# Design review of a minibinder against Ditylenchus dipsaci thioredoxin

The target is thioredoxin from Ditylenchus dipsaci.

Target sequence: MVVLEPKDTDEFEKILKNASKSKQMVVVDFFATWCGPCRMMGPKFHKMAEQYAEMIFVKLDVEEHEELVGEYDVKVMPTFVFIKNNDQVEMIEGNNEADLRAALEKHHK

Starting binder sequence: DDEAAFRAFVRRIDRLILRLGRFPSDSLNQVLLNAFLGDFPFSEEAARRIRRDFRIIIRERRRRHRR

Co-folded model of the target and the binder:
Amino acid sequence: MVVLEPKDTDEFEKILKNASKSKQMVVVDFFATWCGPCRMMGPKFHKMAEQYAEMIFVKLDVEEHEELVGEYDVKVMPTFVFIKNNDQVEMIEGNNEADLRAALEKHHK
Amino acid sequence: DDEAAFRAFVRRIDRLILRLGRFPSDSLNQVLLNAFLGDFPFSEEAARRIRRDFRIIIRERRRRHRR
Repeated sequence: MVVLEPKDTDEFEKILKNASKSKQMVVVDFFATWCGPCRMMGPKFHKMAEQYAEMIFVKLDVEEHEELVGEYDVKVMPTFVFIKNNDQVEMIEGNNEADLRAALEKHHK
Repeated sequence: DDEAAFRAFVRRIDRLILRLGRFPSDSLNQVLLNAFLGDFPFSEEAARRIRRDFRIIIRERRRRHRR
């Protein structure tokens, strides 16, 4: 239910490890506080976390997580990454709510 | 205007360098630049000029940071 905001890569990796053990999808929102489209999508991401309670929702401020920005090759904000079993399975670039919801439904099982 | 907006963005990058205590990665600099260019209605020509100017500024900042 709660959107997680790990403070560093180690905390994020612990989230991924636990999610893998529980066979849960992790959905990541790469954002920056000054990014307009990111602020538009933030409340929607929170609402989606309530709707898809079996998935783990994570927000990563790109200014605090530059290692992960590089690791996932994030080029646009916001970017949403779906991770299952430590593997990236989807990437939604921009404030494309329709594509994000479609990916959530696709992986909702 | 374009110049004022870009100057404010460069100041944000300078503050980020101070906060991190190191030079941001190329990946981070690029995603931040892309967000800046997308948040303001720059012409294609202005966007090309800004990308060029940003490369110059980053090179200068990187040189100073290593010292």

All structures and binding outcomes described here are computed predictions, with no laboratory measurement behind them.

## Arg22 to Lys and Asp39 to Phe

Mutating the binder's Arg22 to Lys and Asp39 to Phe is predicted to diminish binding. In the parent sequence, loop residue Arg22 forms a salt bridge with target Glu66, while Asp39 in helix 2 grazes the target from Trp34 to Pro37. The variant has no reliable modelled placement. A weaker salt bridge or crowding by the phenyl ring could be responsible, but the pair does not separate these possibilities. Neither mutation is kept.

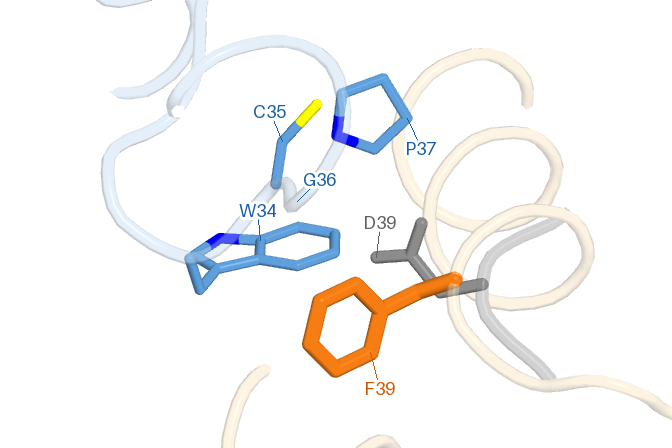
Binder Asp39 to Phe beside target Trp34, Cys35, Gly36 and Pro37, with the old side chain gray, the new one orange and target residues blue. Each close-up shows one of several predicted models, with close polar atoms joined by dashes; some don't hold up in repeat predictions, and the text doesn't count them.

## Leu28 to Arg

The Leu28 to Arg variant is predicted to diminish binding sharply and is discarded. From binder helix 2, Leu28 rests against target Val62 and Glu66; with arginine, the binding arrangement becomes uncertain. A nearby glutamate might seem to invite a positive charge, but this spot probably depends on nonpolar packing against the valine and the glutamate's carbon chain.

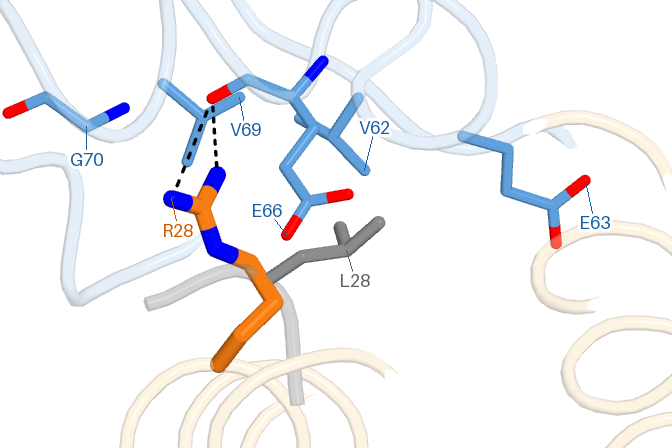
Binder Leu28 to Arg, with target Val62, Glu63, Glu66, Val69 and Gly70.

## Leu28 to Lys

Changing binder Leu28 to Lys is predicted to diminish binding greatly. No dependable complex emerges to replace leucine's fit against target Val62 and Glu66. Since lysine and arginine fare alike, the likely cost is burying a charge where a hydrophobic side chain sat. Leucine stays.

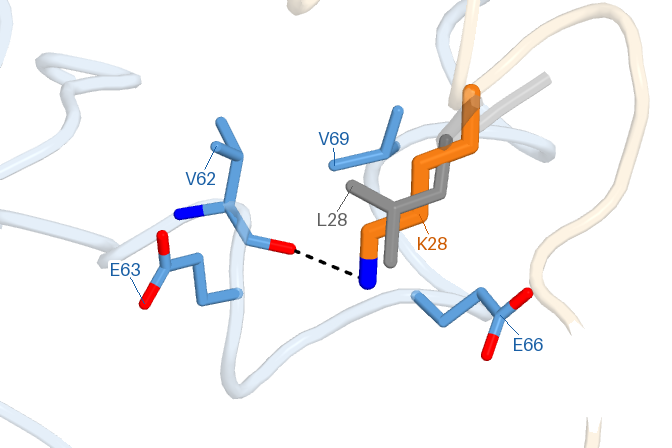
Binder Leu28 to Lys, with target Val62, Glu63, Glu66 and Val69.

## Val31 to Met

Replacing Val31 with Met is predicted to diminish binding severely, so valine remains. This residue of binder helix 2 lies against target Val74, Lys75 and Val76, and the variant cannot be placed with confidence. Methionine is also hydrophobic, which suggests that shape matters: its longer chain may not fit where the helix runs close to the target loop.

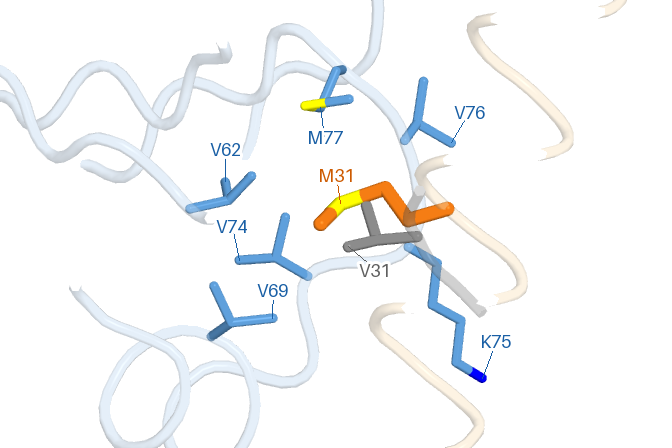
Binder Val31 to Met, with target Val62, Val69 and Val74 through Met77.

## Ser25 to His

Ser25 to His, in the binder's loop, is predicted to diminish binding by a wide margin. Serine only brushes target Glu66, yet histidine leaves the complex poorly defined. A small residue may be needed for the loop to settle beside that glutamate. The mutation is dropped.

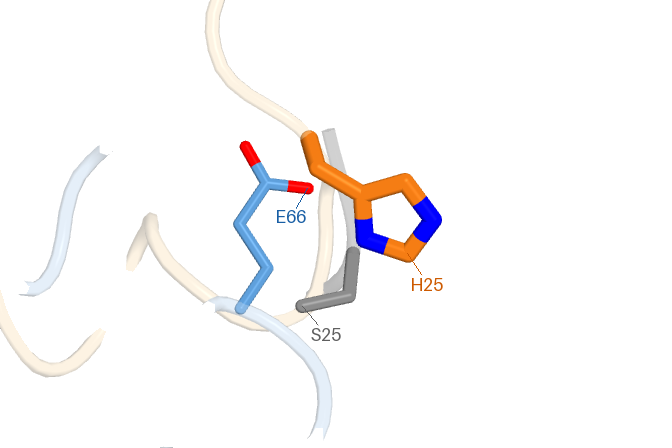
Binder Ser25 to His, beside target Glu66.

## Arg12 to Gly

The mutation of Arg12 to Gly is predicted to diminish binding and is not retained. Arg12 reaches from binder helix 1 to lie against target Trp34, while the glycine variant has no trustworthy placement. Glycine removes the side chain that covers the indole ring and also tends to destabilize helices, so either effect could contribute.

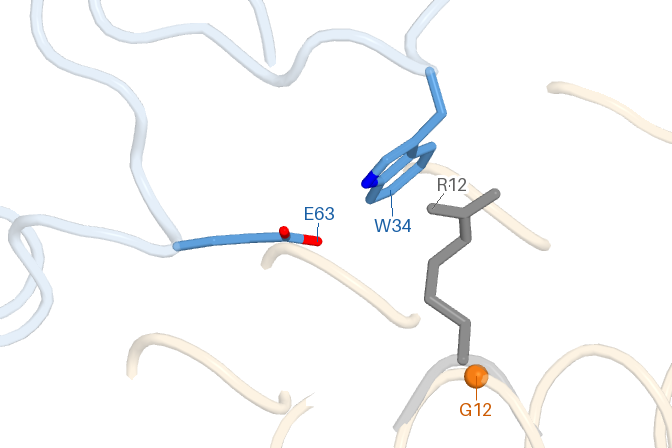
Binder Arg12 to Gly, with target Trp34 and Glu63.

## Arg22 to Tyr

Exchanging binder Arg22 for Tyr is predicted to diminish binding. Tyrosine cannot reproduce the loop's salt bridge to target Glu66, and the variant's own contacts are too uncertain to interpret. Losing a positive charge beside an acidic surface is a plausible cause. The parent sequence is unchanged.

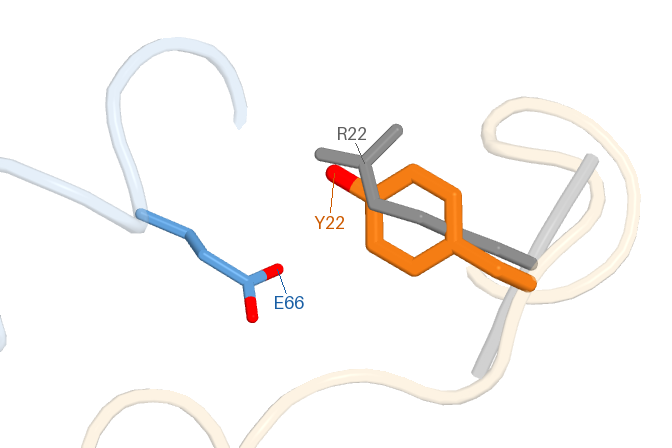
Binder Arg22 to Tyr, beside target Glu66.

## Leu20 to Lys and Ser27 to His

Together, Leu20 to Lys and Ser27 to His are predicted to boost binding, and this variant becomes the parent sequence. In binder helix 1, Leu20 only skims target Glu63 and Glu66, whereas Lys20 forms a salt bridge with target Glu64. In helix 2, Ser27 has marginal contact with target Val69 and Gly70, whereas His27 sits against target Val69 and Asp73 and hydrogen bonds to the backbone of Val74.

Neighbouring contacts shift too. Binder Ser25 gains a hydrogen bond to target Glu66, and binder Val31 trades target Val74 and Val76 for Met77. Lysine appears to suit the acidic helix, and histidine offers both a flat surface and a polar group, but this variant alone cannot divide the credit.

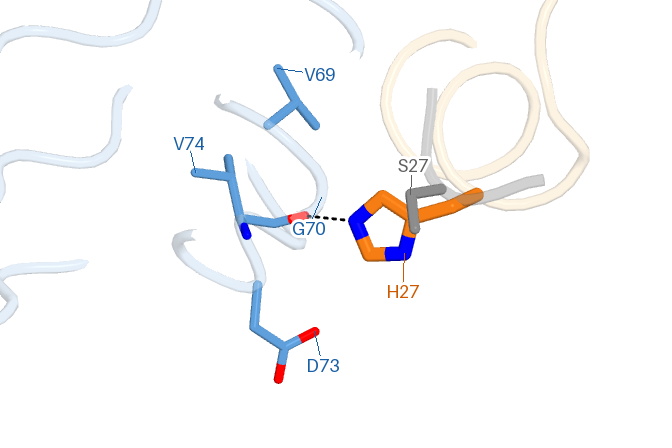
Binder Ser27 to His, with target Val69, Gly70, Asp73 and Val74.

## Ser25 to Arg and Leu32 to Thr

Combining Ser25 to Arg with Leu32 to Thr is predicted to diminish binding steeply, and both are set aside. In the parent sequence, Ser25 hydrogen bonds to target Glu66 through its backbone and side chain, and Leu32 in helix 2 presses against target Trp34. The variant gives no convincing complex. Arginine may crowd the loop, or the smaller, more polar threonine may cover the tryptophan poorly.

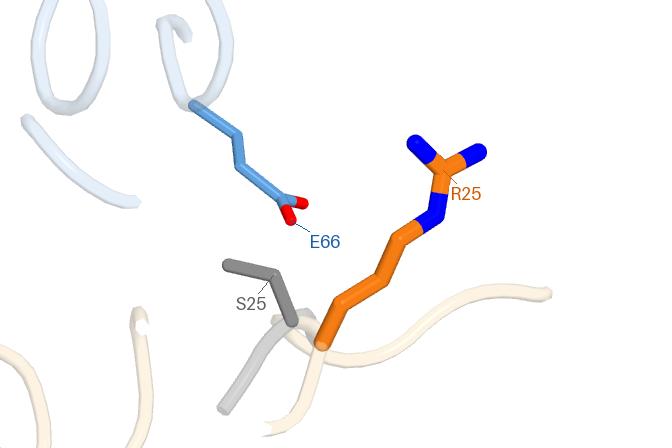
Binder Ser25 to Arg beside target Glu66, with the variant overlaid on the parent's pose.

## Asn29 to Leu

Substituting Leu for Asn29 is predicted to boost binding, and the mutation is carried forward. Neither side chain at this position in binder helix 2 touches the target consistently, and the salt bridge from binder Arg22 to target Glu66 is lost. The contacts therefore do not explain the gain. One possibility is that leucine, a better helix former than asparagine, steadies the helix that presents the neighbouring interface residues.

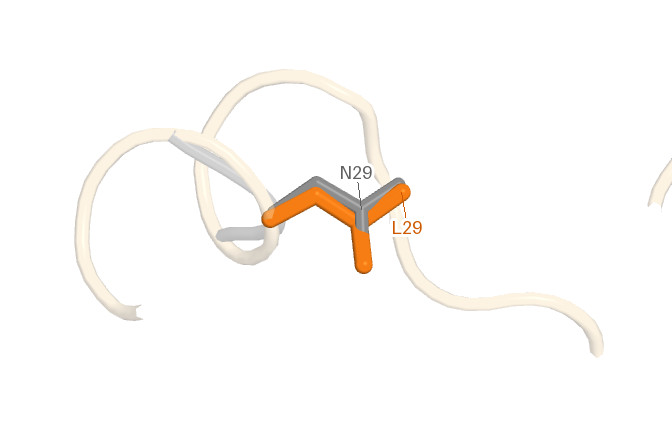
Binder Asn29 to Leu, with no target residue near enough to be drawn.

## Arg12 to Ala and Ser25 to His

A variant carrying Arg12 to Ala and Ser25 to His is predicted to diminish binding strongly. Target Trp34 loses its packing with binder position 12 and with binder Phe9. His25 lies against target Glu66 and keeps the backbone hydrogen bond, but the bond from serine's side chain is gone. Binder His27 gains contact with target Gly70 while giving up Asp73 and the Val74 backbone.

Binder Arg22 regains its salt bridge to target Glu66, and binder Lys20 adds a hydrogen bond to the backbone of target Glu63, apparently without compensating. The histidine mutation was harmful alone in the starting design, though both may contribute here. Neither is adopted.

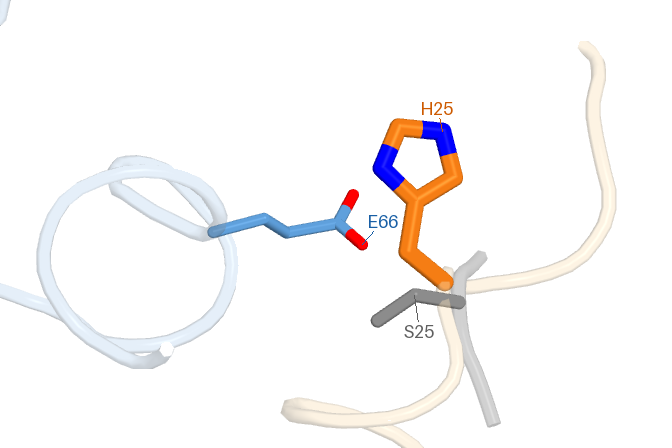
Binder Ser25 to His, beside target Glu66.

## Pro24 to Arg

Turning Pro24 into Arg is predicted to diminish binding drastically, so proline is kept. This binder loop residue makes only glancing contact with target Glu66, and the variant finds no reliable placement despite its complementary charge. Proline's restricted backbone may hold the loop in a shape that presents Ser25 to the target.

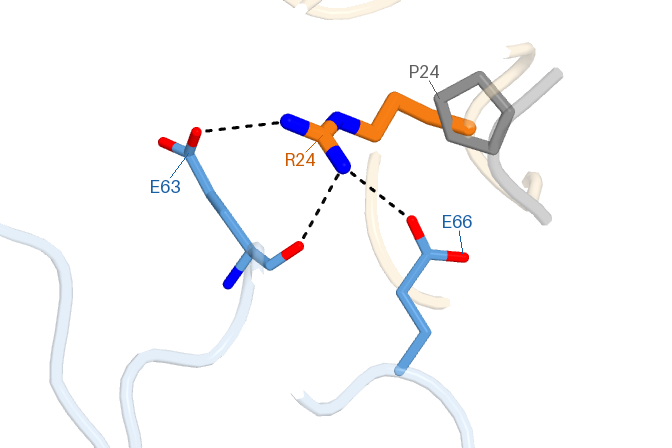
Binder Pro24 to Arg, with target Glu63 and Glu66.

## Asn34 to Arg

Asn34 to Arg, in binder helix 2, is predicted to boost binding and joins the parent sequence. Asparagine hydrogen bonds to the backbone of target Lys75, whereas arginine lies against target Val76. Binder Ala35 also loses contact with target Met77. Arginine's long chain may cover the valine well enough to outweigh these losses, as no new salt bridge appears.

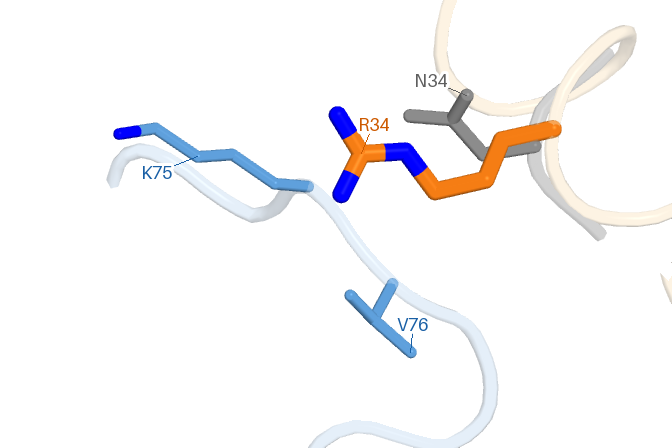
Binder Asn34 to Arg, with target Lys75 and Val76.

## Leu32 to Arg

Mutating binder Leu32 to Arg is predicted to diminish binding heavily. Leucine nestles against target Trp34, and with arginine the complex is no longer well defined. Although arginine lies against the same ring from binder position 12, position 32 probably occupies a more enclosed, nonpolar space where charge is costly. The variant is dropped.

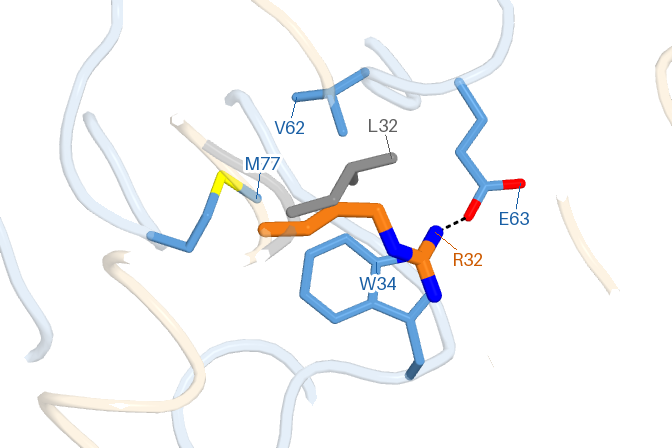
Binder Leu32 to Arg, with target Trp34, Val62, Glu63 and Met77.

## Arg12 to Trp and Val31 to Glu

The pairing of Arg12 to Trp with Val31 to Glu is predicted to diminish binding sharply and is not kept. In the parent sequence, Arg12 meets target Trp34, and Val31 meets target Lys75 and Met77; the variant's contacts cannot be established. Burying glutamate beside methionine may cost more than any attraction to lysine repays, but the bulky new tryptophan could also interfere.

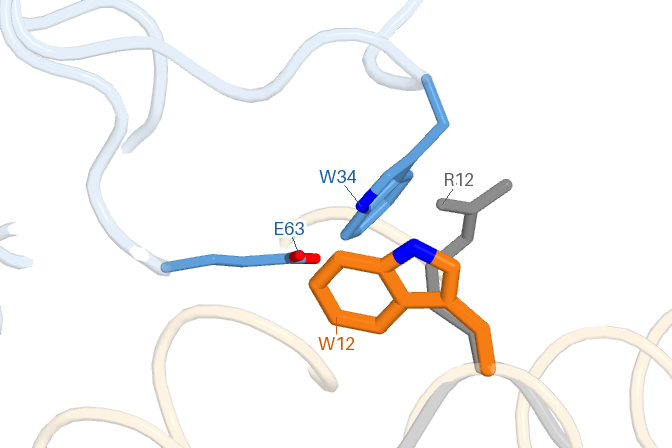
Binder Arg12 to Trp near target Trp34 and Glu63, with the variant overlaid on the parent's pose.

## Arg22 to Lys

With binder Arg22 changed to Lys alone, predicted binding is essentially unchanged, and arginine stays. By now Arg22 only grazes target Glu66, and lysine makes no lasting contact, so there seems little to lose. This casts suspicion on Asp39 to Phe in the first variant, although the salt bridge was still present in that parent sequence.

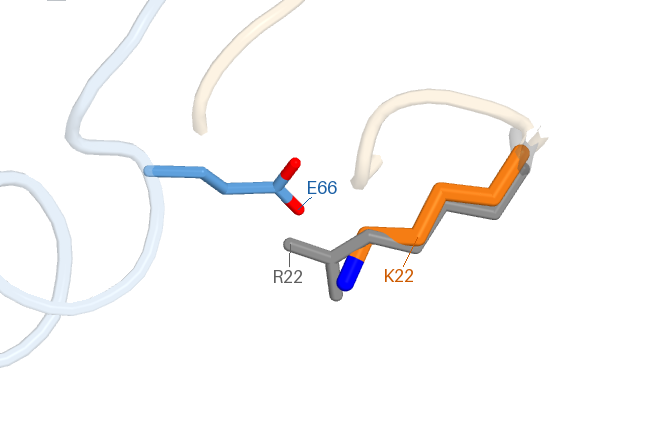
Binder Arg22 to Lys, beside target Glu66.

## Asp26 to Glu

The Asp26 to Glu mutation is predicted to leave binding about the same and is not taken up. Neither residue engages the target steadily from this spot in binder helix 2. The neutral result fits a substitution that preserves charge outside the contact surface.

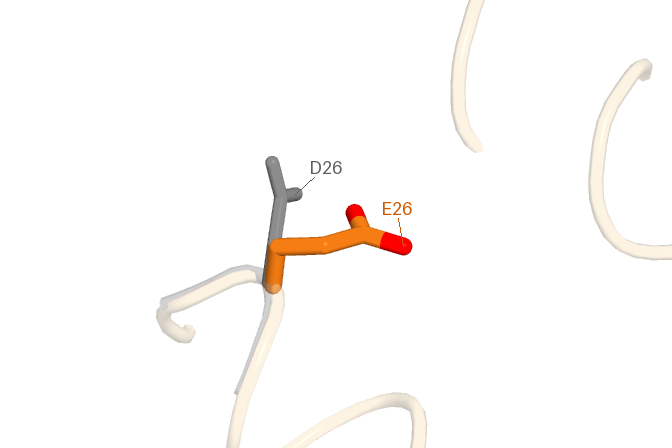
Binder Asp26 to Glu, with no target residue near enough to be drawn.

## His27 to Ser

Reverting binder His27 to Ser is predicted to diminish binding, so histidine remains. Packing against target Val69 and Asp73 and the hydrogen bond to the Val74 backbone give way to faint contact with Val69 and Gly70. Binder Lys20 also exchanges its salt bridge to target Glu64 for a hydrogen bond to the Glu63 backbone. This single mutation isolates a contribution from histidine, which may include positioning the binder so that Lys20 reaches its partner.

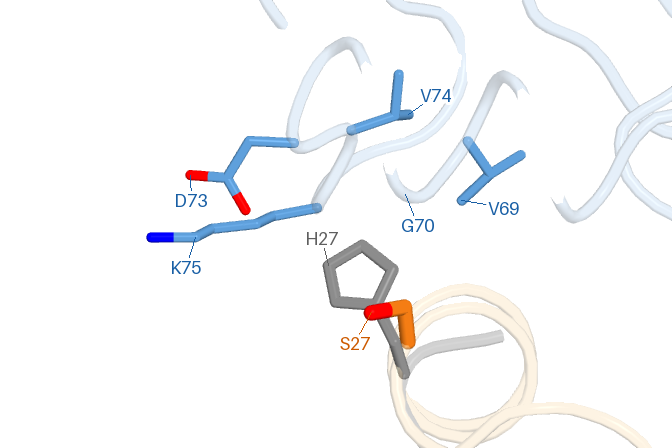
Binder His27 to Ser, with target Val69, Gly70, Asp73, Val74 and Lys75.

## Val31 to Gln

Putting Gln in place of binder Val31 is predicted to diminish binding greatly, and valine is retained. Valine fits against target Lys75 and Met77, while glutamine leaves the binder without a dependable placement. Methionine, glutamate and glutamine differ in polarity but are all longer than valine, so limited space is a plausible common explanation.

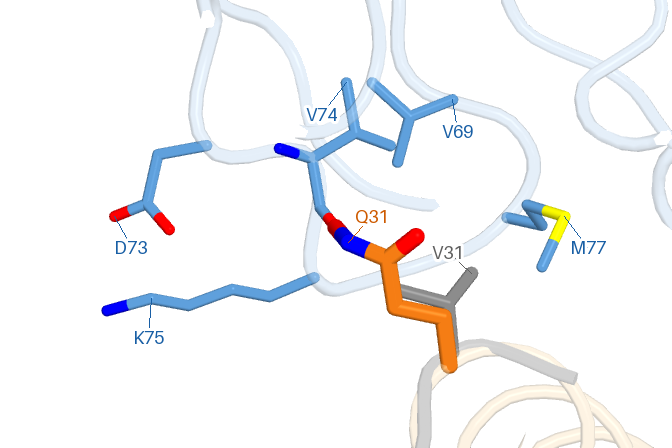
Binder Val31 to Gln, with target Val69, Asp73, Val74, Lys75 and Met77.

## The final design and what the target favors

The best design carries Leu20 to Lys, Ser27 to His, Asn29 to Leu and Asn34 to Arg. Together they are predicted to boost binding greatly over the start, with a confidently modelled interface.

Final binder sequence: DDEAAFRAFVRRIDRLILRKGRFPSDHLLQVLLRAFLGDFPFSEEAARRIRRDFRIIIRERRRRHRR

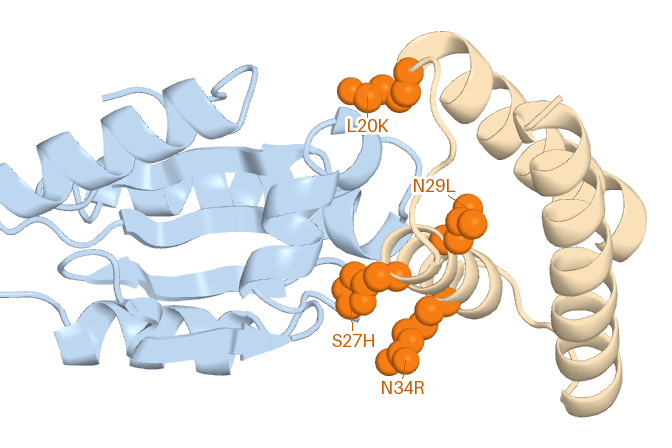
The final complex, with the target pale blue, the binder pale orange and side chains that differ from the start as orange spheres.

The predictions favor a closely fitted nonpolar centre on binder helix 2: Leu28 against target Val62 and Glu66, compact Val31 against target Lys75 and Met77, and Leu32 against target Trp34. Binder Phe9, Arg12 and Ala35 add further cover for that tryptophan.

Around this centre, they favor positive side chains at binder positions 19 and 20, facing target Glu63 and Glu64, and a loop in which Pro24 precedes a small Ser25 that hydrogen bonds to target Glu66. Binder His27 supplies packing and a hydrogen bond to the target's Val74 backbone, the long binder Arg34 covers target Val76, and binder Asp39 hydrogen bonds to the backbone of target Gly36. Leucine is preferred to asparagine at binder position 29, perhaps for helix stability.

The predictions argue against charge at binder positions 28 and 32, longer side chains at 31, bulk at 25, and removing the proline at 24 or the side chain at 12. Positive charge appears useful at the rim of this interface, provided it leaves the nonpolar centre and the loop's shape intact.